Our target is a bacterial DUF7660 domain-containing protein, or possibly one domain of it. The site is rich in acidic residues and spans several helical stretches, a connecting loop and the end of the chain, where aromatic side chains are also on offer.

Here is the target: MNLTEINKIKDKNDFLAFMDWIIKDFQNNRIEWENTDLLNYFEAIQSWIGDMEGFYQNTGQTEPKEVDWRFIATILIAAKFYE

And here is our starting minibinder, 94 residues long: GPPPEVKRKESGDDEKVIIIGEDPEEVIKEAIKVLKEVSPEVSEEFLEEVVEAVREAKEKGVRIRLTYKEITVNIMVRPKGPLMVAIRYPKKLR

Co-folded model of the target and the binder:
Amino acid sequence: MNLTEINKIKDKNDFLAFMDWIIKDFQNNRIEWENTDLLNYFEAIQSWIGDMEGFYQNTGQTEPKEVDWRFIATILIAAKFYE
Amino acid sequence: GPPPEVKRKESGDDEKVIIIGEDPEEVIKEAIKVLKEVSPEVSEEFLEEVVEAVREAKEKGVRIRLTYKEITVNIMVRPKGPLMVAIRYPKKLR
Repeated sequence: MNLTEINKIKDKNDFLAFMDWIIKDFQNNRIEWENTDLLNYFEAIQSWIGDMEGFYQNTGQTEPKEVDWRFIATILIAAKFYE
Repeated sequence: GPPPEVKRKESGDDEKVIIIGEDPEEVIKEAIKVLKEVSPEVSEEFLEEVVEAVREAKEKGVRIRLTYKEITVNIMVRPKGPLMVAIRYPKKLR
């Protein structure tokens, strides 16, 4: 699952399935994770949210007005690799 | 262009050097400098791979990861900055 595939997440059940996937990805695919400790992961979340306008602009998307399940999933997967 | 931003931080048993900049040539210069500092015997072949990967990542907007021994180089386009090269290596390698 990547940032562009996250658009399929619409409700709580979609998000729980996403969480199951990302947990397994962390367990089984650790080498693909750039932010593997809690401090780095939290800092990555903070940095992504501070920069996220550029993501929506660069991909031709409208920045969400409210926090929803898809937004939460977006920041969690972005924090896997964002510096 | 302006010089790239360079951040240094720890990640478990590893260290990371993160290079962020607008100009791929300036980002490449800094990445090569750091790679030679971390691994003085780094091959010219690997350095060429890094050069090509930075240019490809910027052109295509893709994330590329390269490995050389215990060194990982992660290259991507960020929402801001926009080009990033993150060099990760074990603390003991330094």

Every structure and binding effect we discuss is computed, and none is measured. Each design mutates the binder and is compared with the baseline, the best design so far.

## Design 1: K16I

We begin with K16I, on the binder's second strand. The lysine hydrogen-bonds to the target's N35 and E34 backbone, and forms a salt bridge with its last residue, E83. The model suggests that K16I leaves affinity lower than before. The binder can no longer be placed reliably, probably because isoleucine cannot replace those polar bonds.

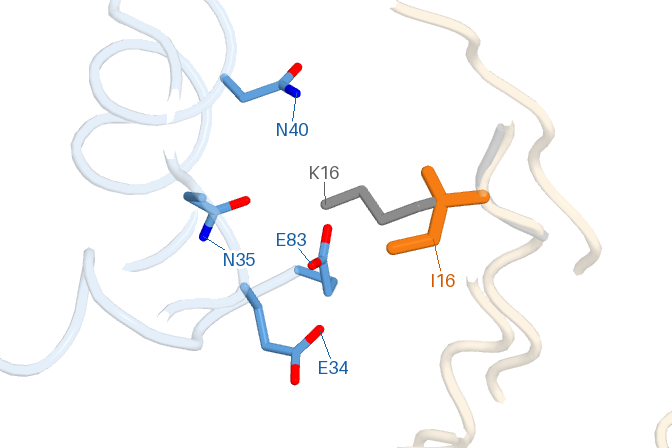
K16I is laid onto the baseline pose, with the old side chain gray, the new one orange, and target E34, N35, N40 and E83 blue. Here and below, any dashes link polar atoms that lie close in one sampled model; the text goes by what most predictions agree on, which may be fewer bonds.

## Design 2: K9M

On the first strand, K9M replaces another lysine that pairs with target E83. With K9M in place, the target is predicted to be engaged worse than by the baseline. The docking becomes uncertain. Methionine keeps much of lysine's length, so the missing charge is the likely cause.

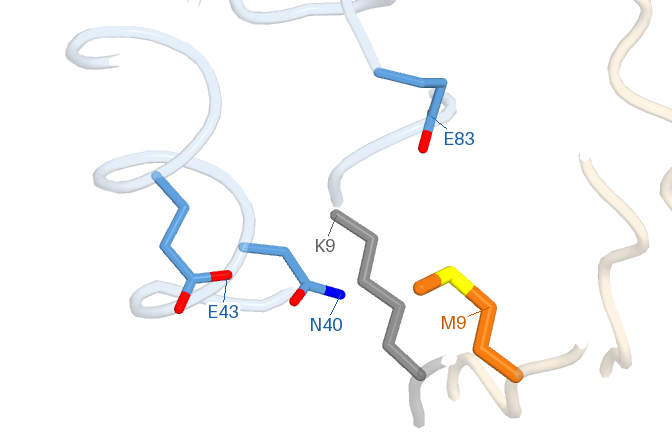
K9M is shown with target N40, E43 and E83.

## Design 3: I18N

Now consider I18N, on the second strand, where isoleucine rests against target E83. Placed in the baseline, it shifts predicted binding unfavorably. We have no dependable new contacts to inspect, but glutamate has a hydrocarbon stem, and isoleucine may support it better than polar asparagine.

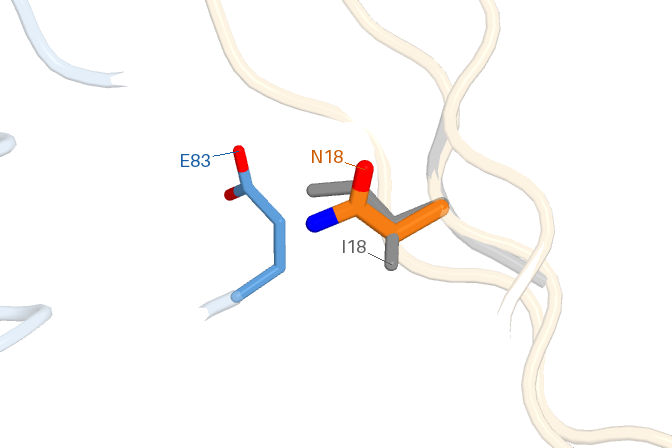
I18N is laid onto the baseline pose beside target E83.

## Design 4: R88Q

R88Q, on the fifth strand, replaces an arginine that hydrogen-bonds to the backbone of target E34. The model suggests that affinity falls, and it finds no convincing arrangement for the pair. Glutamine can donate hydrogen bonds too, but it may lack the reach, or the charge, for this acidic loop.

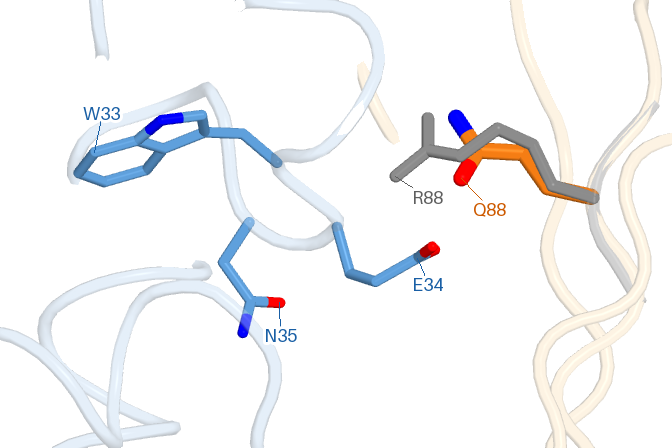
R88Q is laid onto the baseline pose near target W33, E34 and N35.

## Design 5: E70K

E70K reverses a charge in a binder loop that has no lasting contact with the target. With it in place, modelled binding is about as good as the baseline's.

The lysine finds no steady partner either. Elsewhere, the binder's G12 backbone gains a hydrogen bond to target D37 and binder R65 pairs with target E34, while binder R63 leaves target F81. Extra positive charge seems to do little at this distance, and we keep E70.

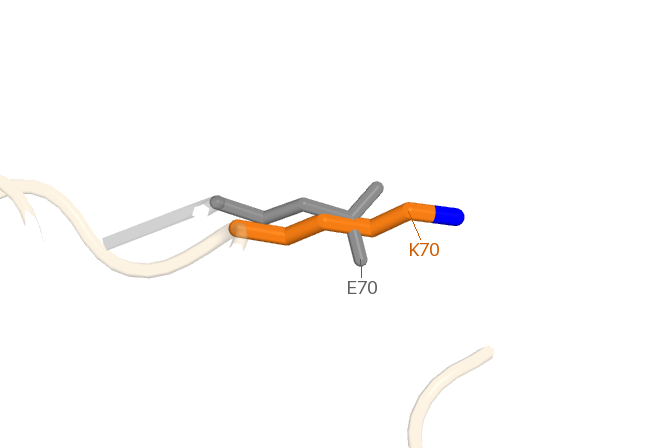
E70K is shown with no target residue near enough to draw.

## Design 6: K9E

K9E makes the opposite charge reversal, at the lysine bridging from the first strand to target E83. Placed in the baseline, it sharply weakens predicted binding, and no trustworthy complex emerges. The drop exceeds that with methionine, plausibly because glutamate both removes an attraction and introduces repulsion.

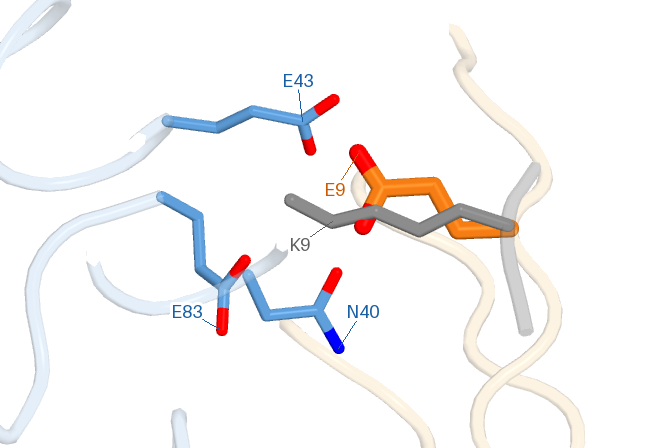
K9E is laid onto the baseline pose beside target N40, E43 and E83.

## Design 7: K16V

K16V puts a small branched residue where lysine links target E34, N35 and E83. The model suggests that this lowers affinity, and the binder's position is left in doubt. Like isoleucine, valine has no charge or side-chain hydrogen-bond donor, which probably matters more than their difference in size.

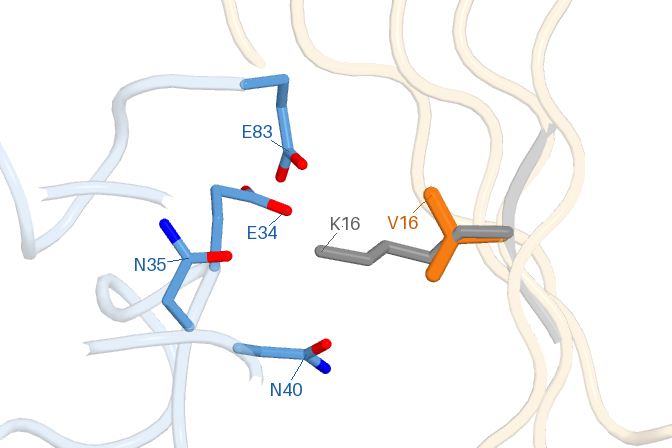
K16V is laid onto the baseline pose among target E34, N35, N40 and E83.

## Design 8: M84Y

On the fifth strand, M84Y replaces a methionine lying against target E83. With tyrosine there, we expect the target to be engaged worse than by the baseline. The geometry is too uncertain to read, though a bulky, rigid ring may fit less easily than a flexible chain.

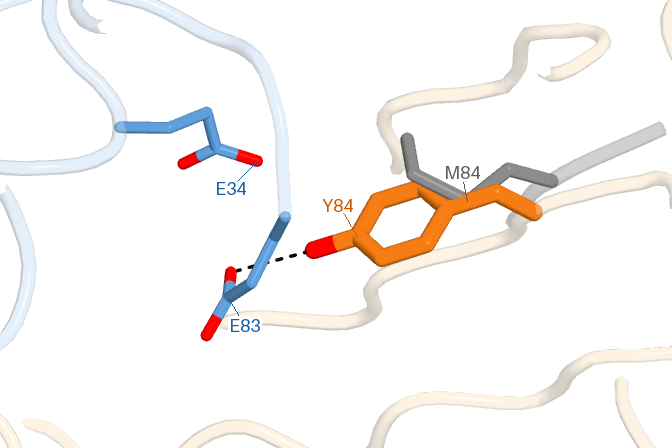
M84Y is shown with target E34 and E83.

## Design 9: K16Y

What about K16Y? It offers a ring and a hydroxyl where lysine bonds to target E34, N35 and E83. In the baseline, it shifts computed binding unfavorably, with no well-defined docking. Isoleucine, valine and tyrosine all lack a flexible, positively charged tip, so that is probably what this position needs.

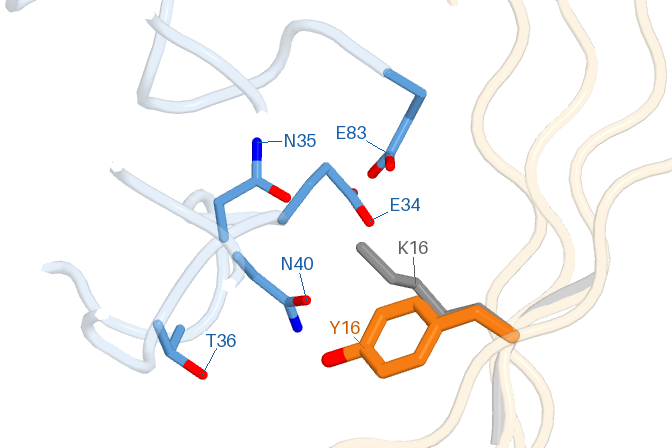
K16Y is laid onto the baseline pose near target E34, N35, T36, N40 and E83.

## Design 10: S11Q

S11Q lengthens a first-strand side chain that hydrogen-bonds to target N40. The model suggests that S11Q leaves affinity higher than before.

Glutamine keeps that bond and reaches into the target's loop, hydrogen-bonding to the backbone of E34 and T36 and to the T36 side chain, while nestling against N35 and T36. Its length, and an amide that both donates and accepts hydrogen bonds, likely make this possible. This becomes our baseline.

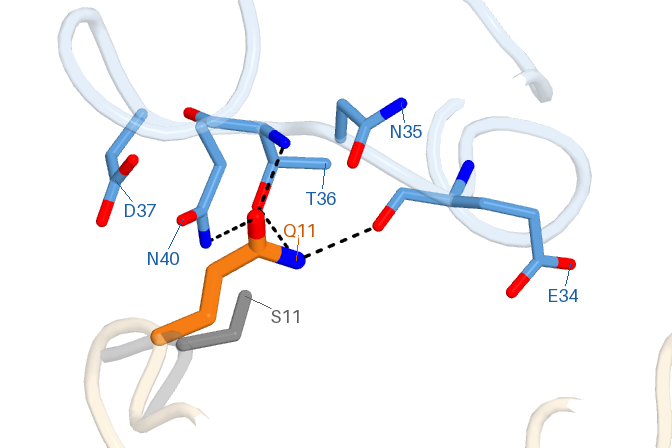
S11Q is shown with target E34, N35, T36, D37 and N40.

## Design 11: M84Q

M84Q takes us back to the methionine resting on target E83. With glutamine in place, the target is predicted to be engaged better than by the baseline.

Q84 still touches target E83 and now hydrogen-bonds to its backbone. Elsewhere, binder K7 bonds to that backbone too, binder N74 bonds to target E34, and binder K80 meets target E53. Unlike tyrosine, glutamine stays slender while adding polarity, which may explain the contrast. We carry S11Q/M84Q forward.

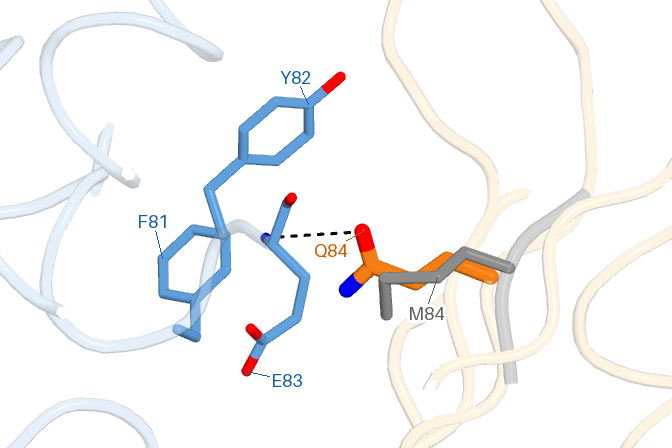
M84Q is shown with target F81, Y82 and E83.

## Design 12: R78H

R78H sits on the fourth strand. Here the arginine forms a salt bridge with target D51, hydrogen-bonds to target S47 and Y82, and leans on that tyrosine. Placed in the baseline, R78H makes predicted binding far worse, and the complex is no longer well determined. Histidine is shorter and mostly neutral, so it probably cannot span these partners or complement the aspartate.

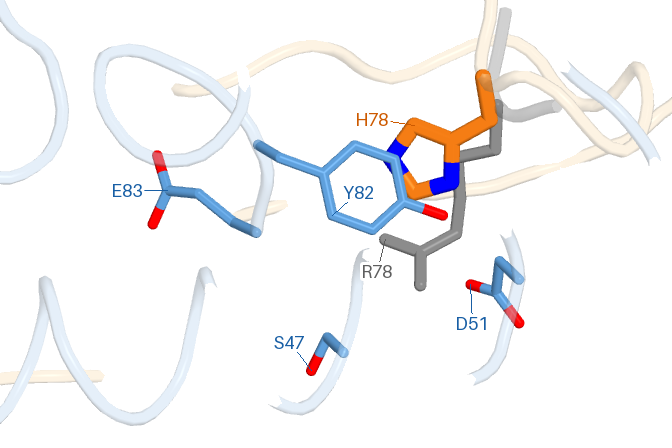
R78H is shown with target S47, D51, Y82 and E83.

## Design 13: P79N

Next door, P79N changes a loop proline that sits against target W48, D51, G54, F55 and Y82, with its backbone hydrogen-bonded to target N58. The model suggests that affinity rises.

Asparagine keeps these contacts except for target W48, and its backbone gains a hydrogen bond to target Y82, as binder R78 loses its own bond to that tyrosine. Replacing proline frees a backbone NH and relaxes the loop, either of which might help. The baseline is now S11Q/M84Q/P79N.

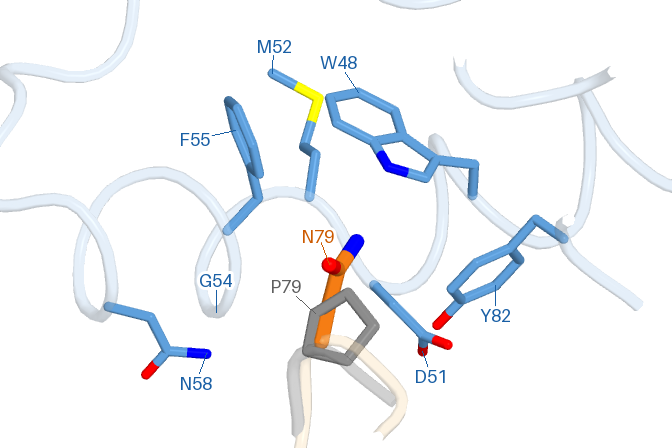
P79N is shown with target W48, D51, G54, F55, N58 and Y82.

## Design 14: R63K

R63K preserves the charge of a binder loop residue that lies against target F81. With lysine in place, predicted binding is weaker than the baseline's. Lysine still touches the same ring, so the contacts do not explain the loss. Perhaps arginine's flat head suits an aromatic surface better.

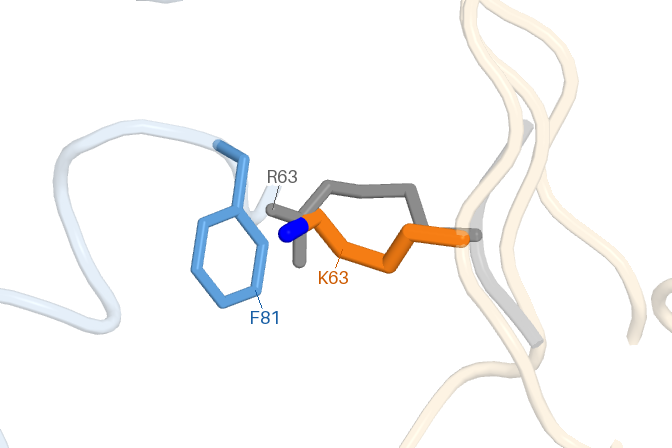
R63K is shown beside target F81.

## Design 15: N79G

N79G removes the loop side chain that meets target D51, G54, F55 and Y82. Placed in the baseline, it shifts modelled binding unfavorably.

The backbone hydrogen bonds to target N58 and Y82 survive, but the packing disappears. Asparagine's advantage therefore seems to be a combination: it fills space, as proline does, and offers a free backbone NH, as glycine does.

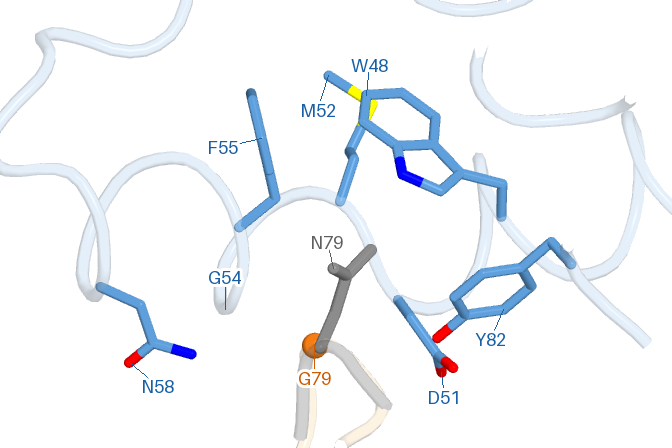
N79G is shown with target W48, D51, G54, F55, N58 and Y82.

## Design 16: Q11K

Q11K puts a positive charge where glutamine hydrogen-bonds to target E34, T36 and N40 and lies along target N35, T36 and D37. The model suggests that Q11K leaves affinity far lower than before.

Lysine keeps only the bond to the target's E34 backbone. Binder K16 gains a salt bridge to target E34 but releases target N35. Hydrogen bonds also vanish between binder K7 and the target's E83 backbone, and between the binder's E10 backbone and target N40. Serine and glutamine side chains can accept hydrogen bonds and lysine's cannot, which may be why the network loosens.

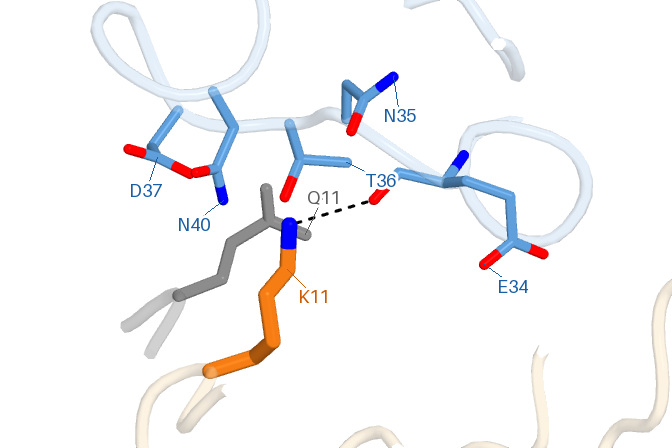
Q11K is shown with target E34, N35, T36, D37 and N40.

## What this target wants

Our best design is S11Q/M84Q/P79N, predicted to bind far better than the start, with a confidently modelled interface.

Its sequence is: GPPPEVKRKEQGDDEKVIIIGEDPEEVIKEAIKVLKEVSPEVSEEFLEEVVEAVREAKEKGVRIRLTYKEITVNIMVRNKGPLQVAIRYPKKLR

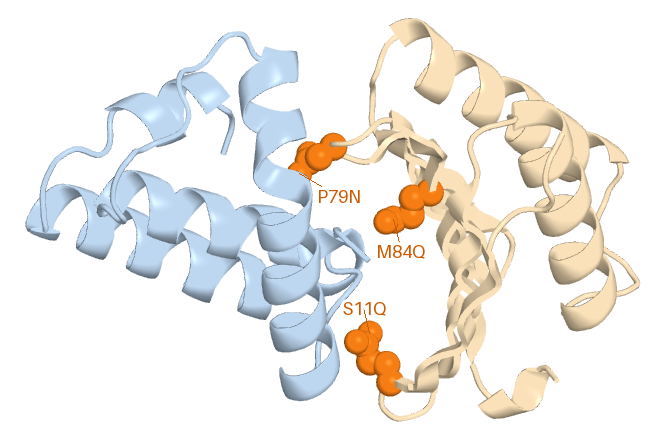
The final complex shows the target in pale blue and the binder in pale orange, with the S11Q/M84Q/P79N side chains as orange spheres.

So what do the predictions favor? First, positive charge placed directly against acidic partners: binder K9 at target E43 and E83, binder K16 at target E83, binder R78 at target D51, and binder R88 at target E34.

Second, they favor neutral amides that fit closely against the target. Binder Q11 bonds along the target's loop, and binder Q84 bonds to the backbone of target F81 and E83. Binder N79 combines backbone hydrogen bonds with packing around target F55 and Y82. For supporting contacts, they prefer the binder's hydrophobic I18 against target E83 and its R63 against target F81.

Finally, they argue against neutralizing those charged binder positions, and especially against glutamate at 9 or histidine at 78. They also disfavor tyrosine at 84, glycine at 79 and, strongly, lysine at 11. Even on this acidic surface, they favor a well-placed amide at that position over another positive charge.